The target was a bacterial NifU family protein, with the sequence: MAETVTSNGPAAGAGTPATEVGTPATGAGTRERVEAVLEMIRPYVQADGGDIELVDIVEDIVQIRLAGACVGCMYSMMTLQAGIERMLKEQVPEIKAVEAIPF

The starting binder was a nanobody, numbered sequentially along its chain: QVKLQESGGGLVQPGESLTLSCAVSVRFKLSFVLGWYRQAPGKQREMVASIDFFGSTDYLDSVKGRFTVSRDNTKNTVKLQMNSLKPEDTAIYYCNAEDKSSGYSADYWGQGTQVTVSS

Here is the predicted structure of the unmutated complex.
């Protein structure tokens, strides 16, 4: 009998973000902690022909700019933005949302 | 050329745990979905667990709560922690990398590692 796949919410895969420097030191400011998370992701985005720029943080909304014609071809800008938002909220809990600013 | 090498299989008793590991020969891309499949004798290969770059996971219902998939993007490894093993988990376990960045999905497979849970 084939069993169906049941998706849980993201398992906090300790091996994925937790083995990298993705958690800034206690006491670091919000911007510093957001930048640390983005720096962890940026090399992977750059390897796929894109880039991430932190534009500003306004009332706990992180404004980013996503560059590149097609990051990985299988990731729309909205999919990449949603993944970044989820990761930021987990690592920097005070963040309310991520907005993509047009280039 | 993407190569995947599994390790960590073996013979265990019911209720015991094993950790499977898979080393991938290239740096993980954002577009990689990594996973574990298994095939028992006389059965179709079935997906056991998958994980994307951002840590989103899917699991086969019968292993949910007992198995945990994880990936280490700096070491280019994916692991499957298998707890509370049952005889029905006996199978060859395959590591898989699906690259969704091409115009079609490209799948890469390991050679498999045997997991046997004695009855």

All structures and effects on binding described here were a prediction model's estimates, presumably reasonable but never measured.

## Design 1: S56A, K100R and A106T

The first design combined S56A in the binder's CDR2 with K100R and A106T in CDR3. The starting nanobody had no reliable pose, so the old residues had no assignable contacts. The trio ranked about level with the start, which remained the running best. The binder's placement was still uncertain.

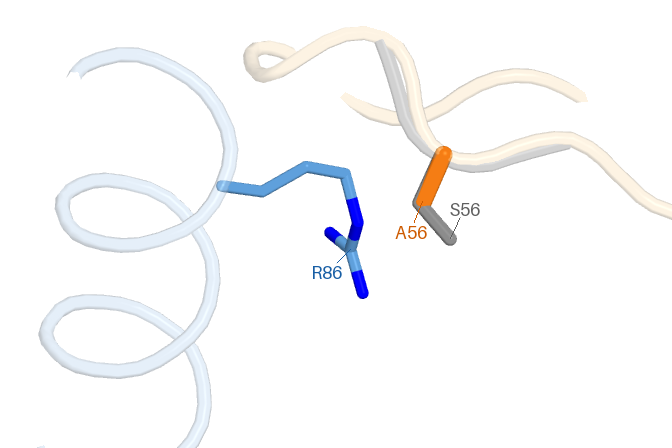
S56A near target R86, with the old binder laid onto the new pose, the old side chain in gray, the new one in orange and target residues in blue. In every panel, a dashed line is a polar contact in that particular model; a bond that most other predictions lack is treated as absent in the text.

## Design 2: Y59N

Y59N exchanged a CDR2 tyrosine, whose partners were unknown, for a small amide. Predicted binding hardly changed. With neither version docked convincingly, the contacts offered no explanation.

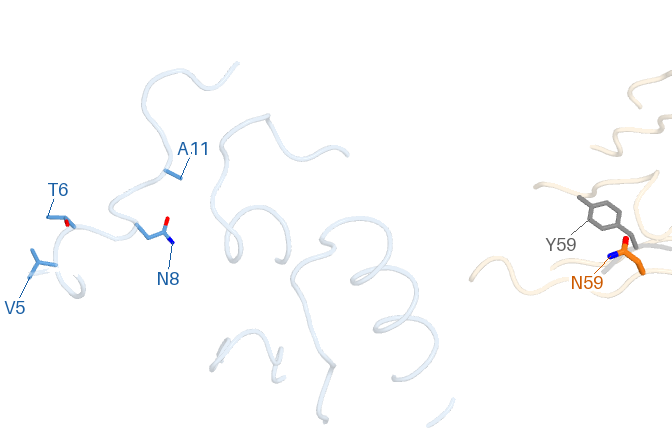
Y59N with target V5, T6, N8 and A11.

## Design 3: Y59R

The same tyrosine next gave way to a long, positive side chain in Y59R. By the model, this design was about as likely to bind as the start. Neither replacement at position 59 had settled the nanobody on the target.

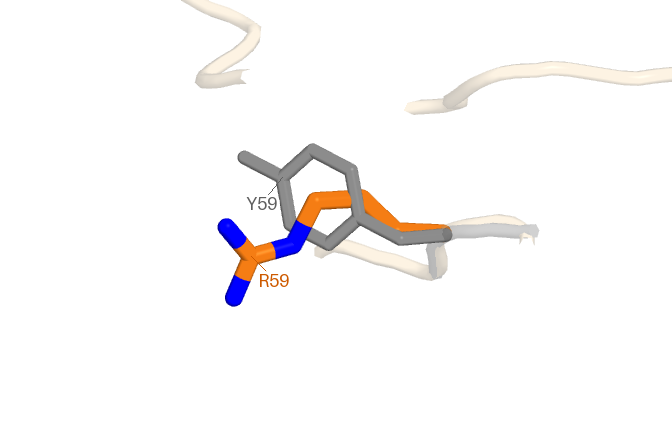
Y59R, with the old binder laid onto the new pose and no target residue near enough to draw.

## Design 4: F53I

F53I replaced a CDR2 phenylalanine, also without defined contacts, with a branched aliphatic residue. The mutation was computed to be unfavorable and was dropped. The flat ring may have offered something that isoleucine could not, although the unresolved pose left this open.

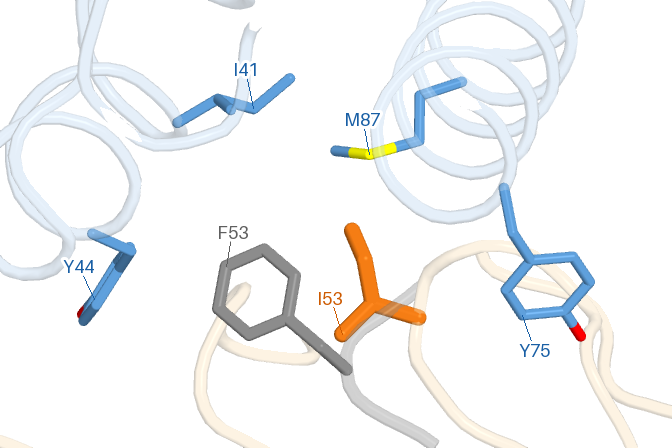
F53I with target I41, Y44, Y75 and M87.

## Design 5: F28V

In CDR1, F28V reduced another phenylalanine with unknown partners to a compact hydrophobic side chain. It was predicted to strengthen binding, and the design became the running best. The nanobody now had a credible pose, in which V28 only grazed target Y44. So slight a contact suggested that removing the bulky ring mattered more than any packing by valine.

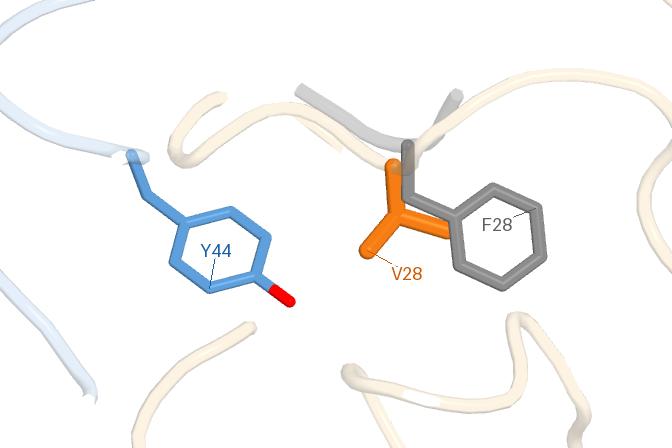
F28V beside target Y44.

## Design 6: G55H

G55H placed an imidazole ring on a CDR2 glycine that had just brushed target R86. The design ranked far better and took over as the running best, carrying both F28V and G55H.

H55 formed hydrogen bonds to target E20 and E90 and packed against M87 and E90, all helical residues. The pose also shifted, bringing binder F53 and F54 onto target I41 and binder S56 against target R86. Histidine can donate hydrogen bonds to carboxylates while laying its ring against a methionine. That pairing probably anchored CDR2 and helped seat the neighboring phenylalanines.

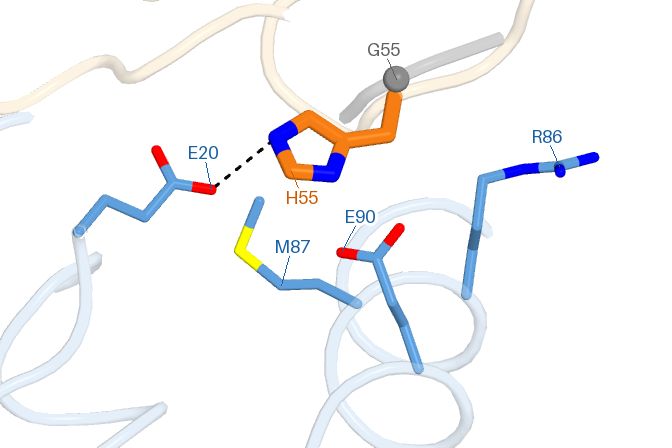
G55H with target E20, R86, M87 and E90.

## Design 7: E98R

E98R reversed the charge of a CDR3 residue that had no lasting contact with the target. The model made this design less likely to bind, so E98 was kept. Arginine found no steady partner either. Elsewhere, the backbone of binder L30 gained a hydrogen bond to target Y75, while binder D72 lost its hydrogen bond to target T19 and binder S102 its packing against target G72. The effect was presumably indirect, perhaps through the shape of CDR3.

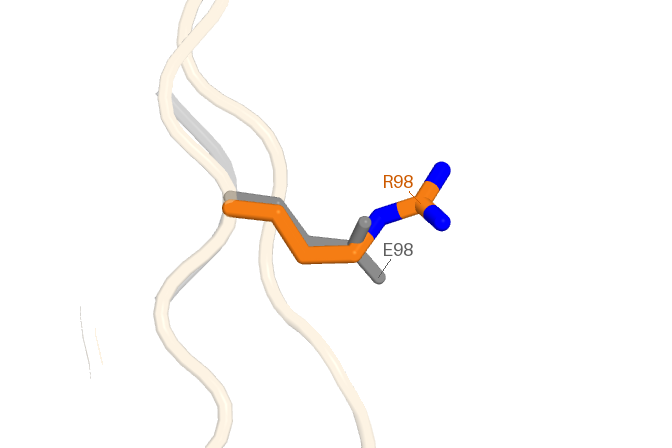
E98R, with no target residue near enough to draw.

## Design 8: S56G

S56G removed the CDR2 side chain that rested against target R86. The mutation was computed to be roughly neutral, and the running best stood. Glycine kept only a glancing contact with R86, which implied that the serine's packing had been worth little.

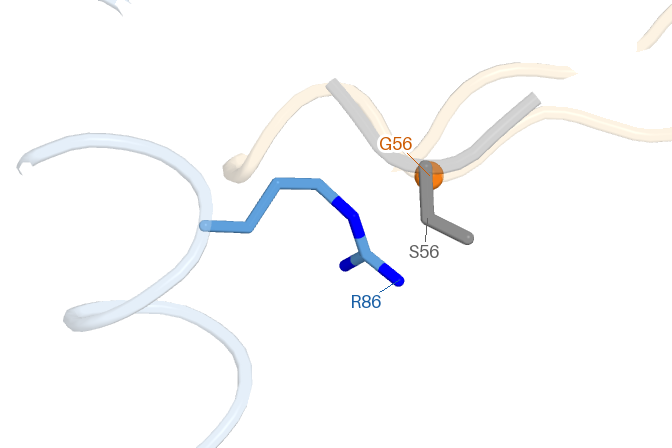
S56G beside target R86.

## Design 9: H55Y

H55Y substituted tyrosine for the CDR2 histidine that bonded to target E20 and E90 and lay against M87. It was predicted to weaken binding greatly, and the pose became unreliable. Tyrosine is also aromatic and can donate a hydrogen bond, but it is longer and cannot carry a positive charge. The site seemed to depend on histidine's particular size and polar atoms.

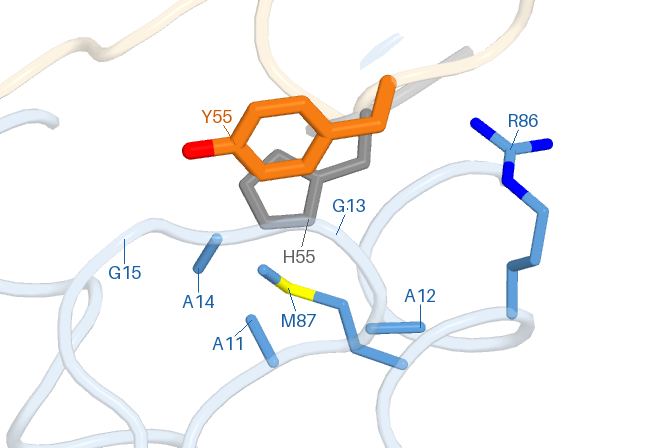
H55Y with target residues A11 through G15, R86 and M87.

## Design 10: S31I

Binder S31, in CDR1, packed against target M74, and S31I made it larger and hydrophobic. The design ranked far worse than the running best and could no longer be placed with confidence. Although isoleucine generally suits a methionine neighbor, its branched side chain may have crowded this spot, or the loop may have needed the serine hydroxyl.

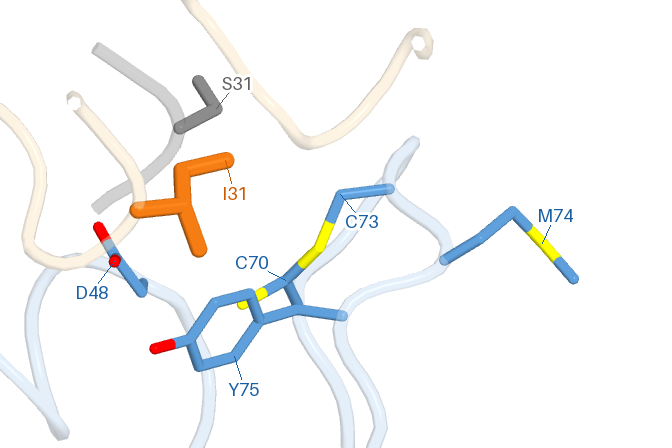
S31I with target D48, C70, C73, M74 and Y75.

## Design 11: S31I, F53I and S56G

This design joined S31I in CDR1 to F53I and S56G in CDR2. On the target, the old S31 had touched M74, F53 had touched I41 and Y44, and S56 had touched R86. The combination was computed to be highly unfavorable, and no dependable pose remained. S31I alone had done comparable damage and could have been sufficient, while the share of F53I could not be separated.

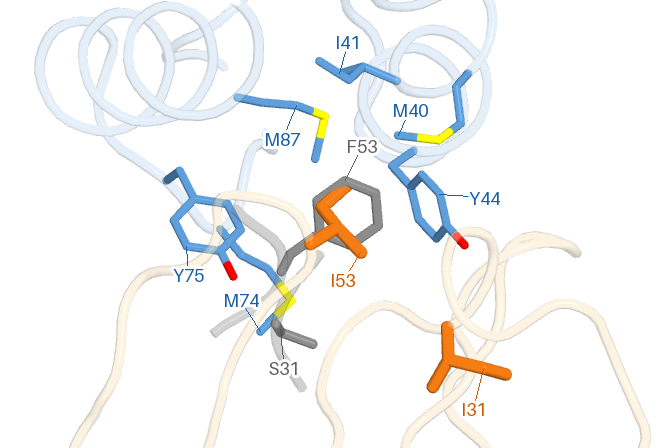
F53I and S31I with target M40, I41, Y44, M74, Y75 and M87.

## Design 12: F53Y

F53Y added a single hydroxyl to the CDR2 ring that packed against target I41 and Y44. By the model, the nanobody became far less likely to bind, and its position grew uncertain. Burying a hydroxyl without a partner is costly, and there may also have been no room for one. Together with F53I, this pointed to a preference for a plain, nonpolar aromatic ring.

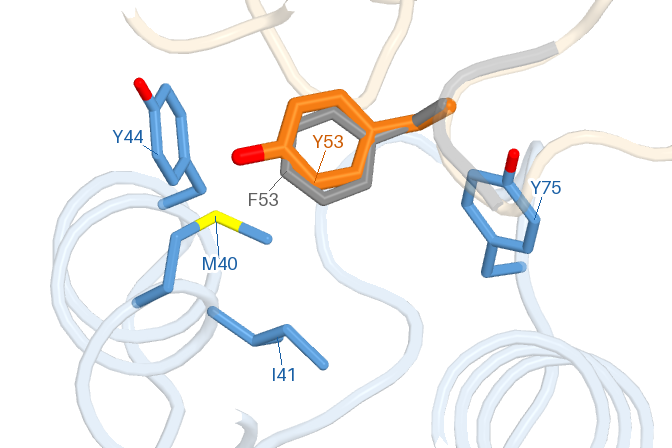
F53Y laid onto the earlier design's pose, with target M40, I41, Y44 and Y75.

## Design 13: V28E

V28E put a carboxylate in CDR1 where valine had lightly touched target Y44. A large loss of binding was predicted. E28 itself packed against Y44, but binder R27 no longer did, and the hydrogen bonds from binder H55 to target E20 and from binder D72 to target T19 disappeared. Glutamate apparently gained its contact by disturbing the wider fit. Since valine had also outranked phenylalanine, the position seemed to suit a small, uncharged residue.

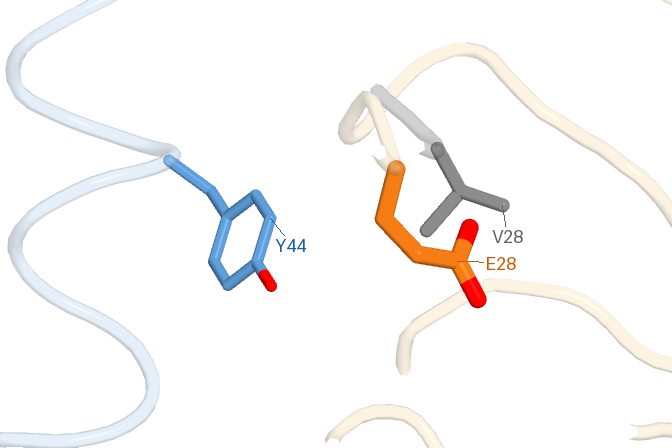
V28E beside target Y44.

## Design 14: S56G, S101R and A106T

Here S56G in CDR2 accompanied S101R and A106T in CDR3. S56 had leaned on target R86, S101 had scarcely reached target G72, and A106 had no regular partner. Together the mutations were predicted to strengthen binding, and all three passed into the new running best.

R101 made hydrogen bonds to the backbone of target V71 and G72, whereas G56 only skimmed R86 and T106 made no steady contact. Arginine's reach and hydrogen bond donors suit the exposed carbonyls of a loop, which offered one plausible explanation. S56G alone had been neutral, but S101R and A106T were never tried singly, so the gain belonged to the set.

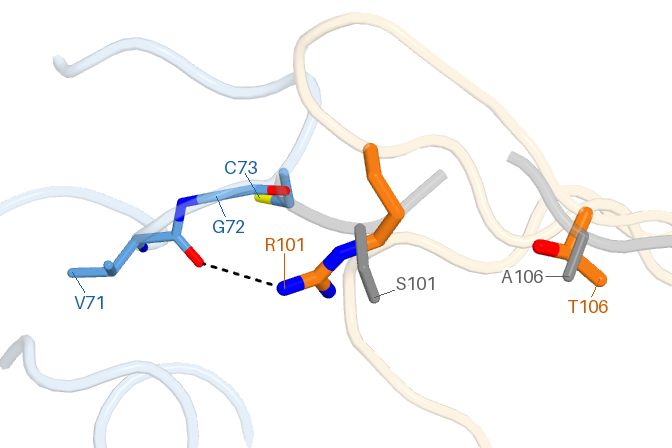
S101R and A106T with target V71, G72 and C73.

## Design 15: S102R

S102R introduced an arginine at the next CDR3 position, where serine had packed against target G72 and shared a backbone hydrogen bond with it. The ranking was essentially unchanged, and the mutation was not adopted. R102 lost the packing but kept the hydrogen bond. A bond between two backbones asks little of the side chain, which probably explained the tolerance.

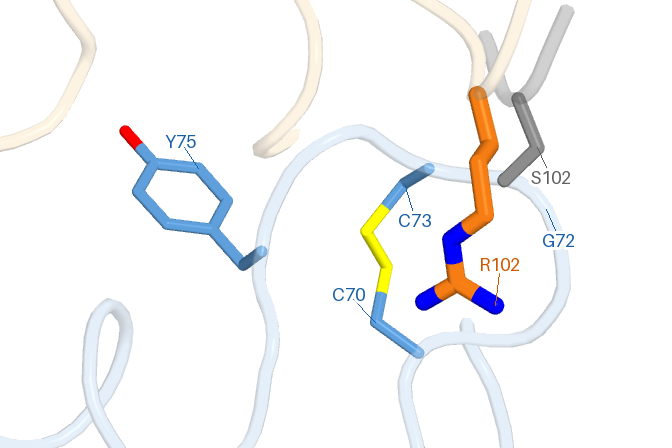
S102R with target C70, G72, C73 and Y75.

## Design 16: L30P, H55G and R101S

L30P in CDR1 came with two reversions, H55G in CDR2 and R101S in CDR3. L30 had nestled against target V45, C70 and Y75, H55 had engaged target E20, M87 and E90, and R101 had held the target backbone at V71 and G72. The design ranked far worse and lacked a trustworthy pose. It gave up side chains at three parts of the interface, and proline may also have distorted CDR1, but no single mutation could be blamed.

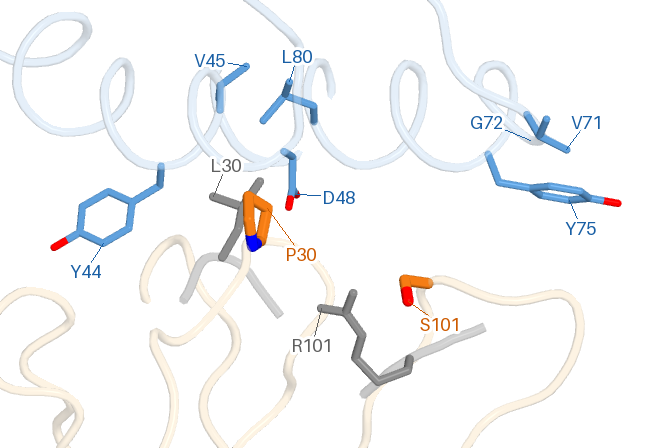
L30P and R101S with target Y44, V45, D48, V71, G72, Y75 and L80.

## Design 17: L30I

L30I moved the branch point of the CDR1 leucine that touched target V45, C70 and Y75. This was computed to be strongly unfavorable. I30 kept V45 and reached target L80 but lost C70 and Y75. Binder D72 also drew away from target E20, giving up packing along with a close approach of like charges. Leucine's shape, more than hydrophobicity alone, appeared to let it bridge the target's helix and loop.

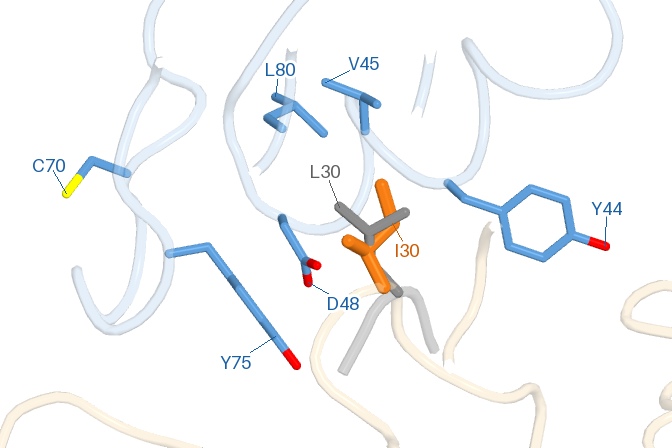
L30I with target Y44, V45, D48, C70, Y75 and L80.

## Design 18: G103Y

G103Y added a large aromatic side chain to a CDR3 glycine with no persistent target contact. The model judged binding about equally likely, leaving the running best in place. Tyrosine made no stable contact either, so the position probably lay outside the interface.

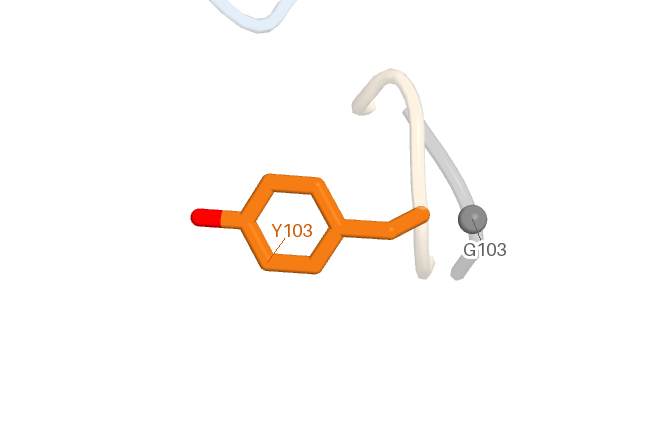
G103Y, with no target residue near enough to draw.

## What the predictions favored

The overall best was design 14, which carried F28V, G55H, S56G, S101R and A106T. It ranked far better than the start and had a confidently predicted interface.

Its sequence was: QVKLQESGGGLVQPGESLTLSCAVSVRVKLSFVLGWYRQAPGKQREMVASIDFFHGTDYLDSVKGRFTVSRDNTKNTVKLQMNSLKPEDTAIYYCNAEDKRSGYSTDYWGQGTQVTVSS

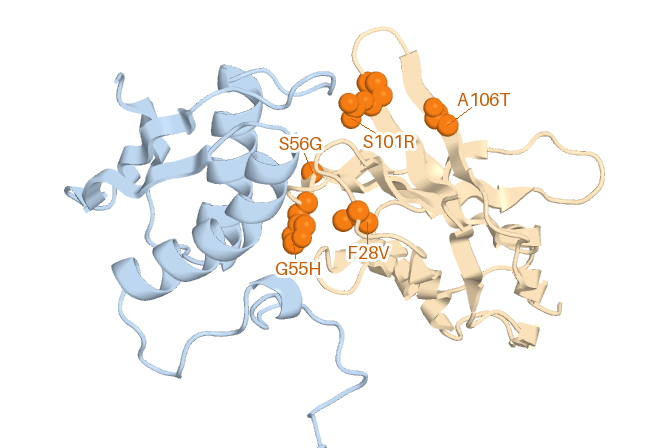
The whole final complex, with the target in pale blue, the binder in pale orange and the side chains that differ from the start as orange spheres.

The predictions favored a closely fitted hydrophobic center. Binder position 30 called for leucine against target V45, C70 and Y75, and position 53 for phenylalanine against target I41 and Y44. Binder F54, never varied, lay among target I41, Y75, L80, G83, I84 and M87. Binder R27 and V33, also untested, packed against target Y44 and M74, respectively.

Around this center, the model preferred polar groups matched to their partners, most clearly histidine at binder position 55 facing target E20 and E90. CDR3 held the target's loop through backbone hydrogen bonds from K100 to target M74 and from S102 to target G72, joined by arginine at 101. The framework took part too, with binder D72, N73 and T74 gathered around target E20, although no mutation probed their importance.

Binder positions 56, 102 and 103 tolerated the replacements tried. The predictions argued against a bulky or acidic residue at 28, isoleucine at 30, 31 or 53, tyrosine at 53 or 55, and charge reversal at 98. At positions 30, 53 and 55, even a chemically similar side chain was computed to be a poor substitute for one of the preferred shape.